The target is NifT/FixU, and the binder is a nanobody.

Target sequence: MKITIRKKGDAFEAYVPKKDLEEKVVAMEHPTLWGGWIRLANGWTFQMPDNDPETPLPITVDARKTSGGED

Starting nanobody sequence: QVQLQESGGGLVQAGGSLRLSCAASGSISSIYMMGWYRQAPGKEREFVATILWDGTTYYADSVKGRFTISRDNAKNTVYLQMNSLKPEDTAVYYCAVLDLIPRPGRPPKDYWGQGTQVTVSS

Folding the sequences together gives this model.
């Protein structure tokens, strides 16, 4: 699904256009947005594509929503 | 692992208040958030509120100003104070524990309660 990442102050926010939701990123698998999972304040988790850590923001990418939990 | 027990649901008149509690037992990571989600009949489960280990809170727009999430760290318990209740708040409310520790190669692990019914009559 499409998500738009932007920097807001010292943090990142994710916008999910299909759901019209904007949520703060509260955890990341890696020290960068890219190549691992990120978790939003509402508990949603996305698998991020690989990308250059210096990629300018804002950016819209395809990310796979890995549902907000595993059983 | 982690077990969650919700309580405090029930029937209440519109404009009224309820307080939900969720007690967590078992092994919880040091960096996590706890939260409340709800599901009304025929709808998808929706986010209500979360509180992080450091006390930071987040709310869905639909509940801001009416609901307050809080926690008692000594008891591993999270609360949801629901004021100014509306019929559209009627749902099964679920508690969750959401892991925030980065673990390379592993998705975060989440735990869910069984839910407690909240019914708001007009």
């Amino acid at each position: 699904m499409k998500i738009t990442i932007r920097k807001k102050g010292d943090a990142f926010e994710a916008y999910v256009p299909k759901k019209d939701l904007e949520e703060k990123v509260v955890a990341m698998e890696h020290p960068t947005l890219w190549g691992g999972w990120i978790r939003l304040a509402n508990g949603w988790t996305f698998q991020m594509p690989d990308n250059d850590p210096e990629t300018p923001l804002p950016i819209t990418v395809d990310a796979r929503k890995t549902s907000g939990g595993e059983d | 692992q982690v077990q969650l027990q919700e309580s405090g649901g029930g029937l209440v008149q519109a404009g009224g208040s309820l307080r939900l509690s969720c007690a967590a037992s078992g092994s919880i990571s040091s960096i996590y958030m706890m939260g409340w989600y709800r599901q009304a009949p025929g709808k998808e489960r929706e986010f209500v509120a979360t509180i992080l280990w450091d006390g930071t809170t987040y709310y869905a727009d639909s509940v801001k100003g009416r609901f307050t999430i809080s926690r008692d760290n000594a008891k591993n318990t999270v609360y949801l104070q629901m004021n100014s209740l509306k019929p559209e708040d009627t749902a099964v409310y679920y508690c969750a524990v959401l892991d925030l520790i980065p673990r390379p190669g592993r998705p975060p692990k989440d735990y869910w309660g069984q839910g407690t019914q909240v019914t708001v009559s007009s």

Every structure and every outcome described here is computed by a model; none of it has been measured in an experiment.

The first mutant carries three swaps in the nanobody's CDR3 loop, L98H, P108I and D110H, and the reference it is judged against is the starting design. It is predicted to bind far worse, so the reference stays. In the reference, L98 lies against the target's R39, P108 covers the target's W37, R39 and T45, and D110 forms a salt bridge with R39. The model cannot settle on a pose for the mutant, so the new contacts can't be read. One likely factor is that histidine does not bring the negative charge that D110 offers R39, but the three swaps can't be separated.

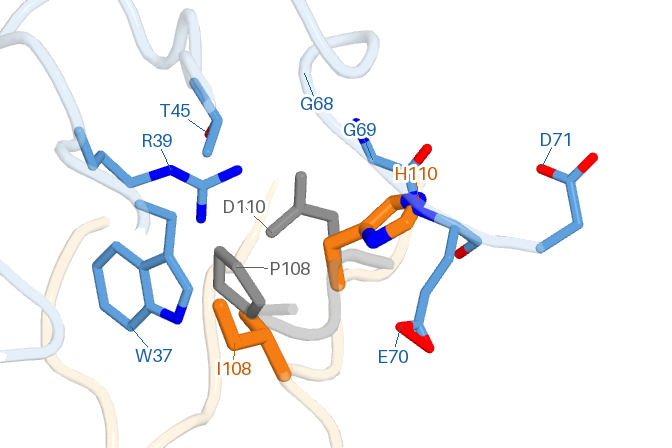
P108I and D110H near the target's W37, R39, T45 and E70, with the variant laid onto the earlier design's pose; old side chains are gray, new ones orange and target residues blue. Dashes in these pictures mark polar contacts in a single prediction; some don't hold up in repeat predictions, and the text doesn't count them.

The next mutant pairs P102V with D110K, both in CDR3. These swaps are expected to hurt badly, and neither is kept. P102 rests on the target's E29, while D110 holds its salt bridge with R39. Again no reliable pose emerges. Lysine reverses the charge at position 110 and sets a positive group near a positive arginine, which probably contributes; what P102V does alone is unknown.

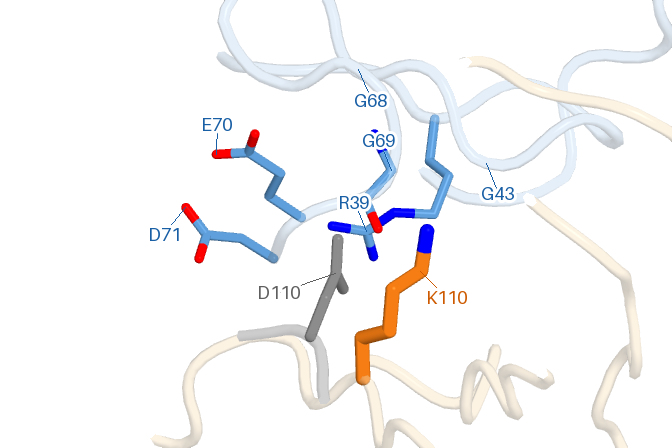
D110K, with the target's R39, G43, E70 and D71 drawn.

L100A and D110H come together in the third mutant, which is predicted to bind far worse than the reference, still the starting design. L100 sits in the middle of CDR3 and packs against the target's A27 and R39; D110 is the salt-bridge partner of R39. The mutant's pose is too uncertain to show what replaces these contacts. Alanine is much smaller than leucine and would be expected to cover less of the target, though the loss of D110's charge could matter as much.

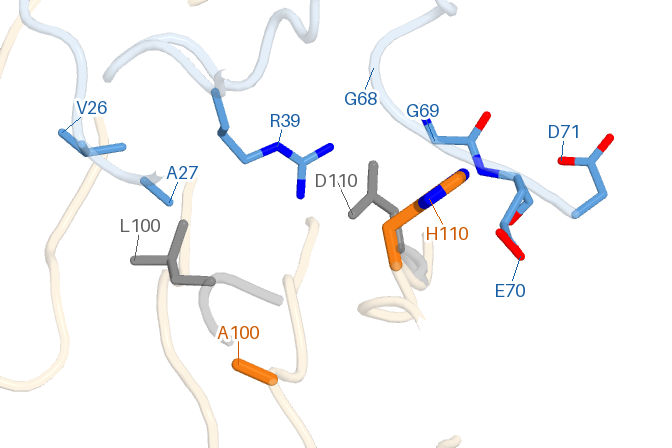
L100A and D110H near the target's V26, A27, R39 and E70, with the variant laid onto the earlier design's pose.

Another CDR3 mutant combines P102H, P104S and P108L. It is predicted to bind worse, and the reference is unchanged. Before the swaps, P102 packs on the target's E29, P104 only grazes E29, and P108 covers W37, R39 and T45. Afterwards H102 and S104 have no lasting contact with the target, and L108 lies against the target's F12 instead. The whole binder has shifted: M33 no longer packs on A41, and the backbone hydrogen bonds from G105 to E29 and from R106 to W37 are gone. The loss of those shared contacts fits the weaker prediction, but it can't be pinned on any one of the three prolines.

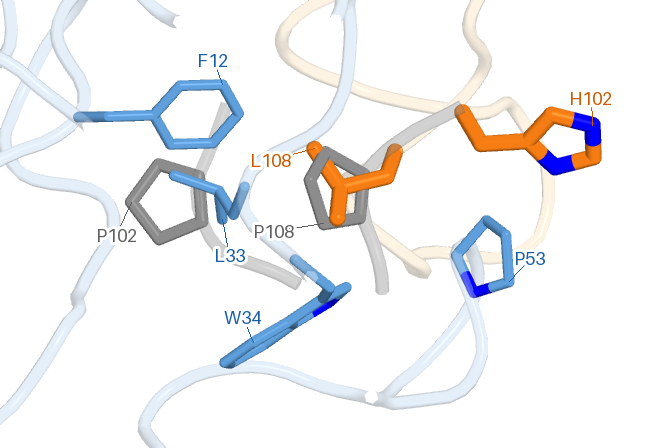
P102H and P108L near the target's F12, L33, W34 and P53, with the old binder laid onto the new pose.

L98E and R103V, again in CDR3, make up the following mutant. It is expected to do far worse, and the reference holds. L98 packs on the target's R39, and R103 makes only light contact with E29 and W37. The model gives no dependable pose for the mutant. A negative E98 might look like a good partner for R39, so simple charge matching doesn't account for the result. The contacts leave it unexplained.

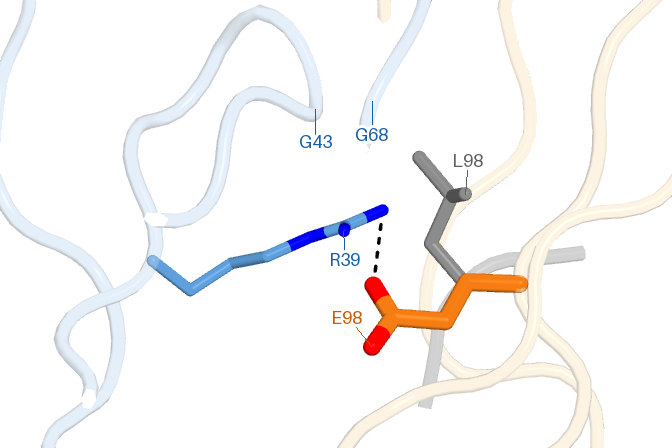
L98E, with the target's R39, G43 and G68 drawn.

Now the swaps move to the other loops: I31N in CDR1 and Y58F in CDR2. This mutant is predicted to bind better, and both swaps are carried forward into a new reference. Residue 31 has no steady contact with the target before or after. Residue 58 packs on the target's K24, V26 and A41 in both versions. Phenylalanine keeps tyrosine's aromatic ring but drops its hydroxyl, so a plausible reading is that a purely greasy ring suits this patch slightly better. Because I31N came along, the gain can't be credited to Y58F alone.

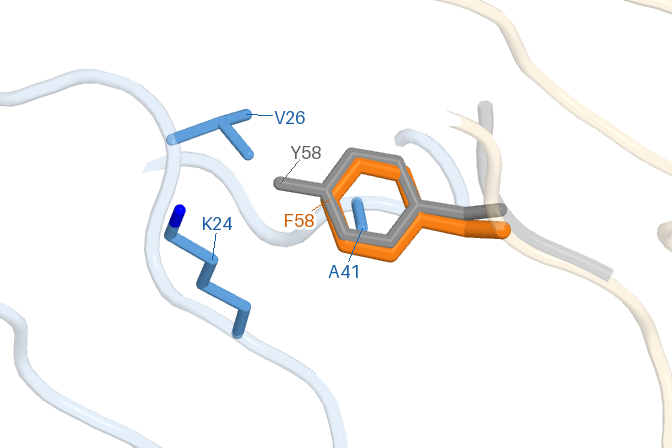
Y58F, with the target's K24, V26 and A41 drawn.

From this new reference, one mutant takes F58T in CDR2 with L98Y and P104L in CDR3. It is predicted to bind worse, and none of the three is kept. T58 still packs on the target's A41 but loses K24 and V26. The CDR3 swaps actually add contact: Y98 now packs on R39 and G43, which L98 only brushed, and L104 packs on E29 and H30, where P104 had merely grazed E29. L100 also picks up V26. Against that, M33 lets go of R39, and D99 loses its backbone hydrogen bond to R39. Threonine's small side chain probably can't cover what the phenylalanine ring did, and the extra CDR3 contact doesn't make up the difference.

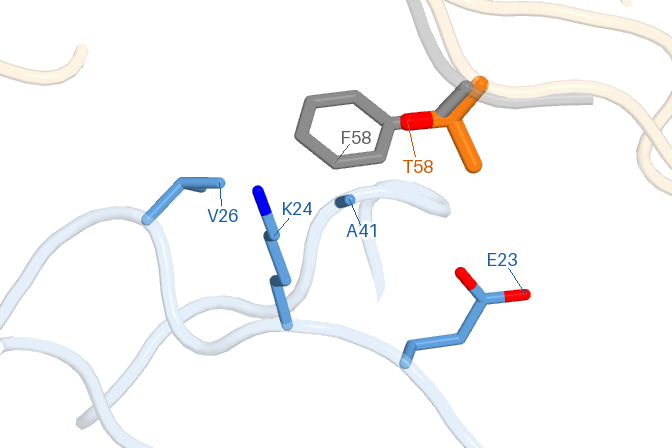
F58T, with the target's E23, K24, V26 and A41 drawn.

L98M, L100S and P102E change three CDR3 positions at once. The mutant is expected to bind far worse, leaving the reference in place. In the reference, L98 lightly touches the target's R39 and G43, L100 packs on A27 and R39, and P102 packs on E29. The mutant's own contacts can't be trusted, since its pose is unresolved. Putting a glutamate at 102, beside the target's own glutamate, likely adds repulsion, but L100S also gives up a greasy side chain, and the two effects can't be told apart.

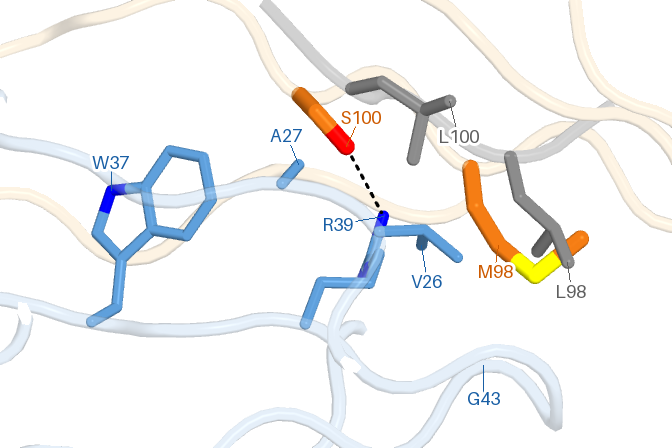
L98M and L100S, with the target's V26, A27, W37, R39 and G43 drawn.

Next come L100R and I101V, neighbors in CDR3. The prediction is far worse binding, and neither swap is carried forward. This time there is a pose to inspect. R100 hydrogen-bonds to the backbone of the target's V26 and still packs on A27, but it loses the packing on R39. V101 brushes W37 just as I101 did, and the framework residue Y37 gains contact with the target's G69. On paper the mutant gains about as much as it loses, so the contact list doesn't explain so large a drop. A charged side chain where a greasy one sat may carry a cost that contacts don't show.

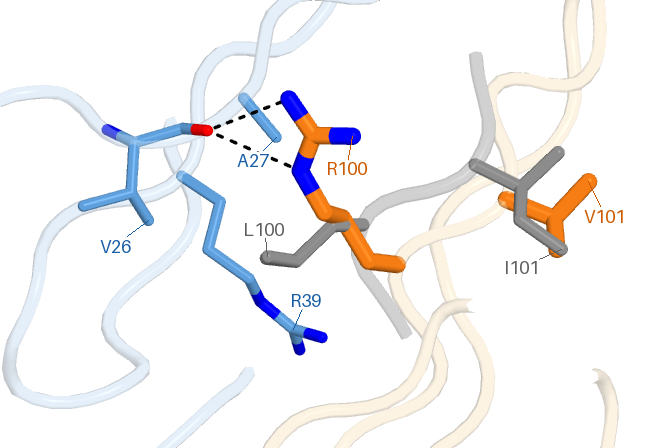
L100R and I101V, with the target's V26, A27 and R39 drawn.

The same stretch of CDR3 is altered by D99T and L100E. This mutant is also predicted to bind far worse, and the reference remains. D99 makes a hydrogen bond to the target's R39 through its backbone, and L100 packs on A27 and R39. No firm pose is available for the mutant. Since D99's bond doesn't use its side chain, T99 could in principle keep it. Replacing greasy L100 with a charged glutamate is the more obvious mismatch, though the pair was never split.

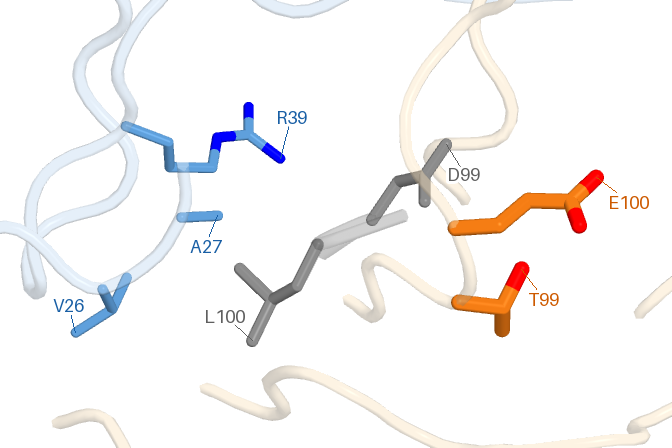
D99T and L100E near the target's V26, A27 and R39, with the variant laid onto the earlier design's pose.

In CDR2, T50V is tried with F58Y, which restores the starting residue at 58. The mutant is predicted to bind worse, and the reference stands. T50's side chain hydrogen-bonds to the backbone of the target's A41; V50 has no hydroxyl and only grazes A41. Y58 packs on K24, V26 and A41 exactly as F58 does, and framework residue Y37 gains packing on N42. The lost hydrogen bond is the clearest change and probably matters, but the restored tyrosine may contribute too.

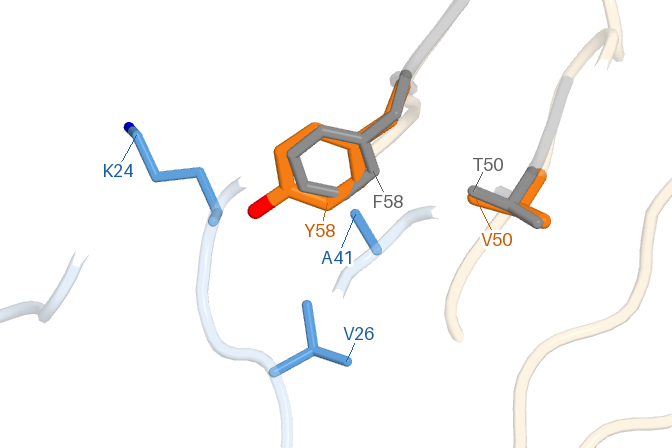
T50V and F58Y, with the target's K24, V26 and A41 drawn.

A mutant spanning two loops carries F58M in CDR2 and P108D and D110T in CDR3. It is expected to fare far worse, and all three swaps are dropped. The reference has F58 on K24, V26 and A41, P108 on W37, R39 and T45 with a backbone hydrogen bond to the target's G69, and D110 in its salt bridge with R39. The mutant has no trustworthy pose. T110 has no charge with which to pair with R39, which is a likely part of the loss, alongside two other disrupted sites.

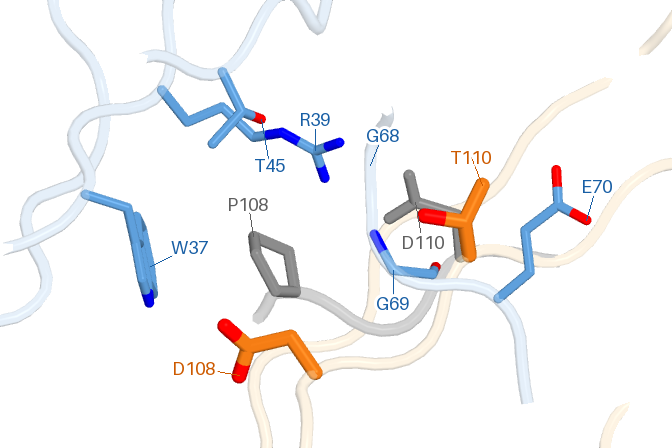
P108D and D110T near the target's W37, R39, T45, G69 and E70, with the variant laid onto the earlier design's pose.

Y32H in CDR1, W53I in CDR2 and I101T in CDR3 are tested together. This mutant is predicted to bind better, and all three swaps join the reference. Residues 32 and 53 have no steady contact with the target in either version, and residue 101 just touches W37 both before and after. The contacts therefore don't explain the gain, and nothing here shows which swap is responsible.

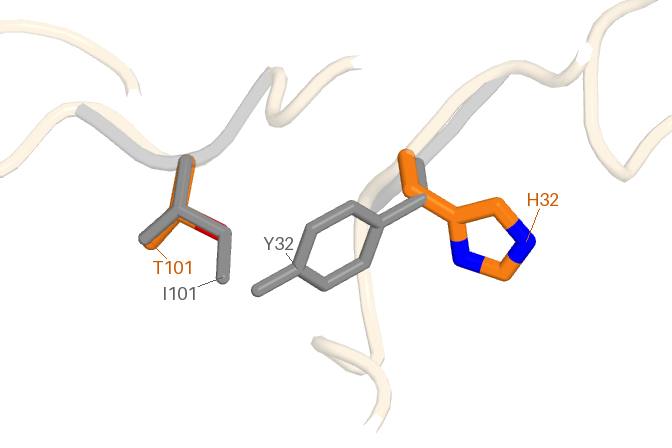
Y32H and I101T, with no target residue close enough to be drawn.

With those swaps in place, a mutant takes F58Y in CDR2 and L100Y and G105R in CDR3. It is predicted to bind far worse, and the reference doesn't move. F58 and L100 supply packing, on K24, V26 and A41 and on A27 and R39 respectively, while G105 hydrogen-bonds to the target's E29 through its backbone. The mutant's pose can't be relied on. Arginine is far bulkier than glycine and may disturb the loop at 105, though either tyrosine could also play a part.

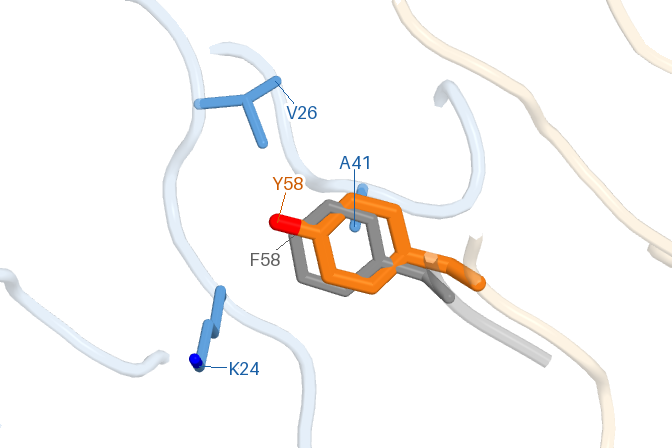
F58Y, with the target's K24, V26 and A41 drawn.

L98M and P102L are the next CDR3 pair. They are expected to hurt badly, so the reference is retained. Yet their contacts look at least as good as before: M98 packs on the target's R39, where L98 barely reached it and G43, and L102 packs on W37 as well as E29. Nothing in the contacts accounts for the drop, a reminder that more touching need not mean tighter predicted binding.

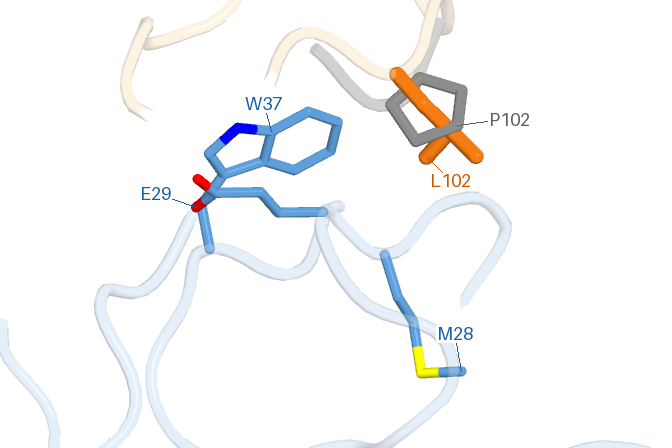
P102L, with the target's M28, E29 and W37 drawn.

M33R in CDR1 is combined with F58Y in CDR2. The mutant is predicted to bind far worse, and the reference is kept. M33 packs on the target's V26, R39 and A41, next to the patch that F58 covers. The new pose is unclear. Arginine at 33 would bring a positive charge close to the target's positive R39, which probably repels; F58Y seems the milder change but isn't tested alone.

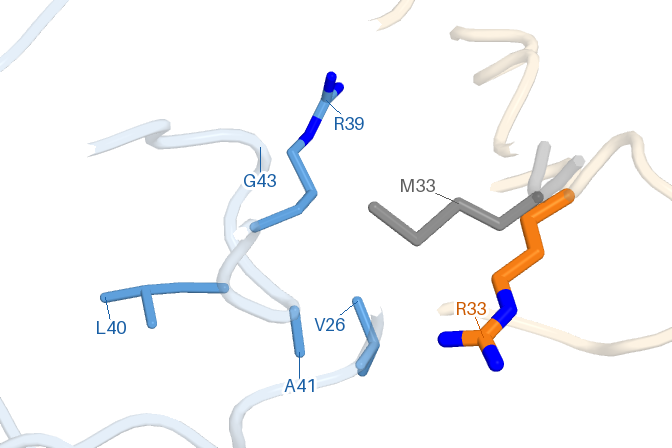
M33R, with the target's V26, R39, L40, A41 and G43 drawn.

One more three-way mutant holds F58M in CDR2 with L98Y and P108L in CDR3. Its predicted binding is far worse, and the reference is unaltered. F58 covers K24, V26 and A41, L98 makes light contact with R39 and G43, and P108 packs on W37, R39 and T45. With no settled pose, the replacements' contacts are unknown. Methionine is greasy but lacks phenylalanine's aromatic ring, which may count against it at 58; the CDR3 swaps could be equally to blame.

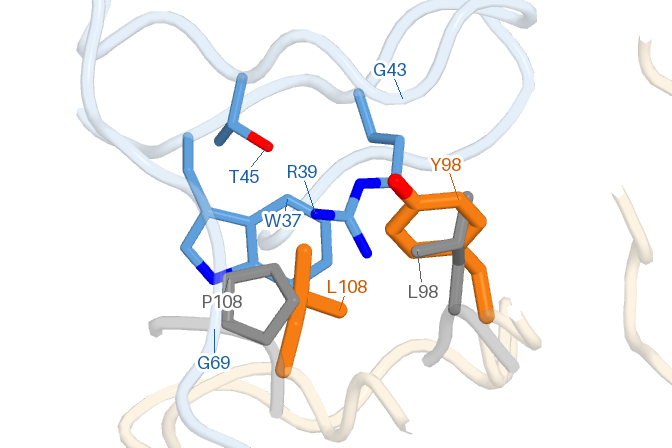
L98Y and P108L, with the target's W37, R39, G43, T45 and G69 drawn.

The last mutant joins M33L in CDR1 to P104Y and P108Y in CDR3. It is expected to bind far worse, and nothing is carried forward. M33 packs on V26, R39 and A41, P104 skims E29, and P108 covers W37, R39 and T45. The model offers no clear pose. Tyrosine is much larger than proline and may not fit at one or both CDR3 sites, while M33L is the gentler change in chemistry.

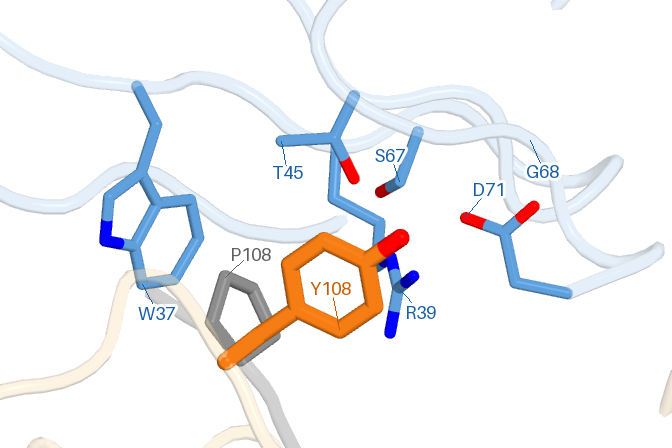
P108Y near the target's W37, R39, T45, S67 and D71, with the variant laid onto the earlier design's pose.

The best design overall is thus the reference carrying I31N, Y32H, W53I, Y58F and I101T, predicted to bind far better than the starting nanobody, with an interface modelled at moderate confidence.

Final nanobody sequence: QVQLQESGGGLVQAGGSLRLSCAASGSISSNHMMGWYRQAPGKEREFVATILIDGTTFYADSVKGRFTISRDNAKNTVYLQMNSLKPEDTAVYYCAVLDLTPRPGRPPKDYWGQGTQVTVSS

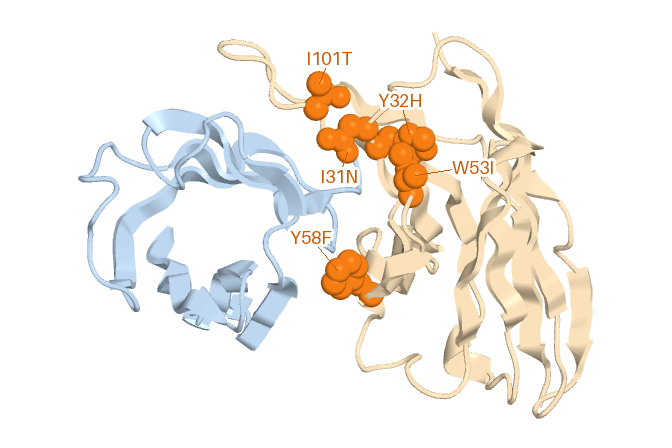
The whole final complex, with the target pale blue, the binder pale orange and the side chains that differ from the start shown as orange spheres.

What the predictions favor for this target is a binder that keeps its central contacts and changes mostly around them. At 58, an aromatic ring over the target's K24, V26 and A41 looks best, with phenylalanine apparently preferred to tyrosine; threonine and methionine appear only in losing combinations. M33 supplies greasy packing beside it, and a positive charge there looks unwise. T50 is worth keeping for its side-chain hydrogen bond to A41. In CDR3, L100 calls for a greasy side chain against A27 and R39: alanine, serine, arginine, glutamate and tyrosine all come with large predicted losses. D110 should stay negative to pair with R39, since histidine, lysine and threonine all fail in company. P102 and P108 are best left as prolines, as every replacement tried sits in a losing mutant, and G105 is best left small. L98 touches the target only lightly in the later reference, yet no mutant that changes it does well, for reasons the contacts don't reveal. Most of these swaps were tested in groups, so the advice on any single position is provisional. The gains came from positions with little or no contact, together with the subtle change at 58, which suggests looking for improvements at the rim while leaving the core alone.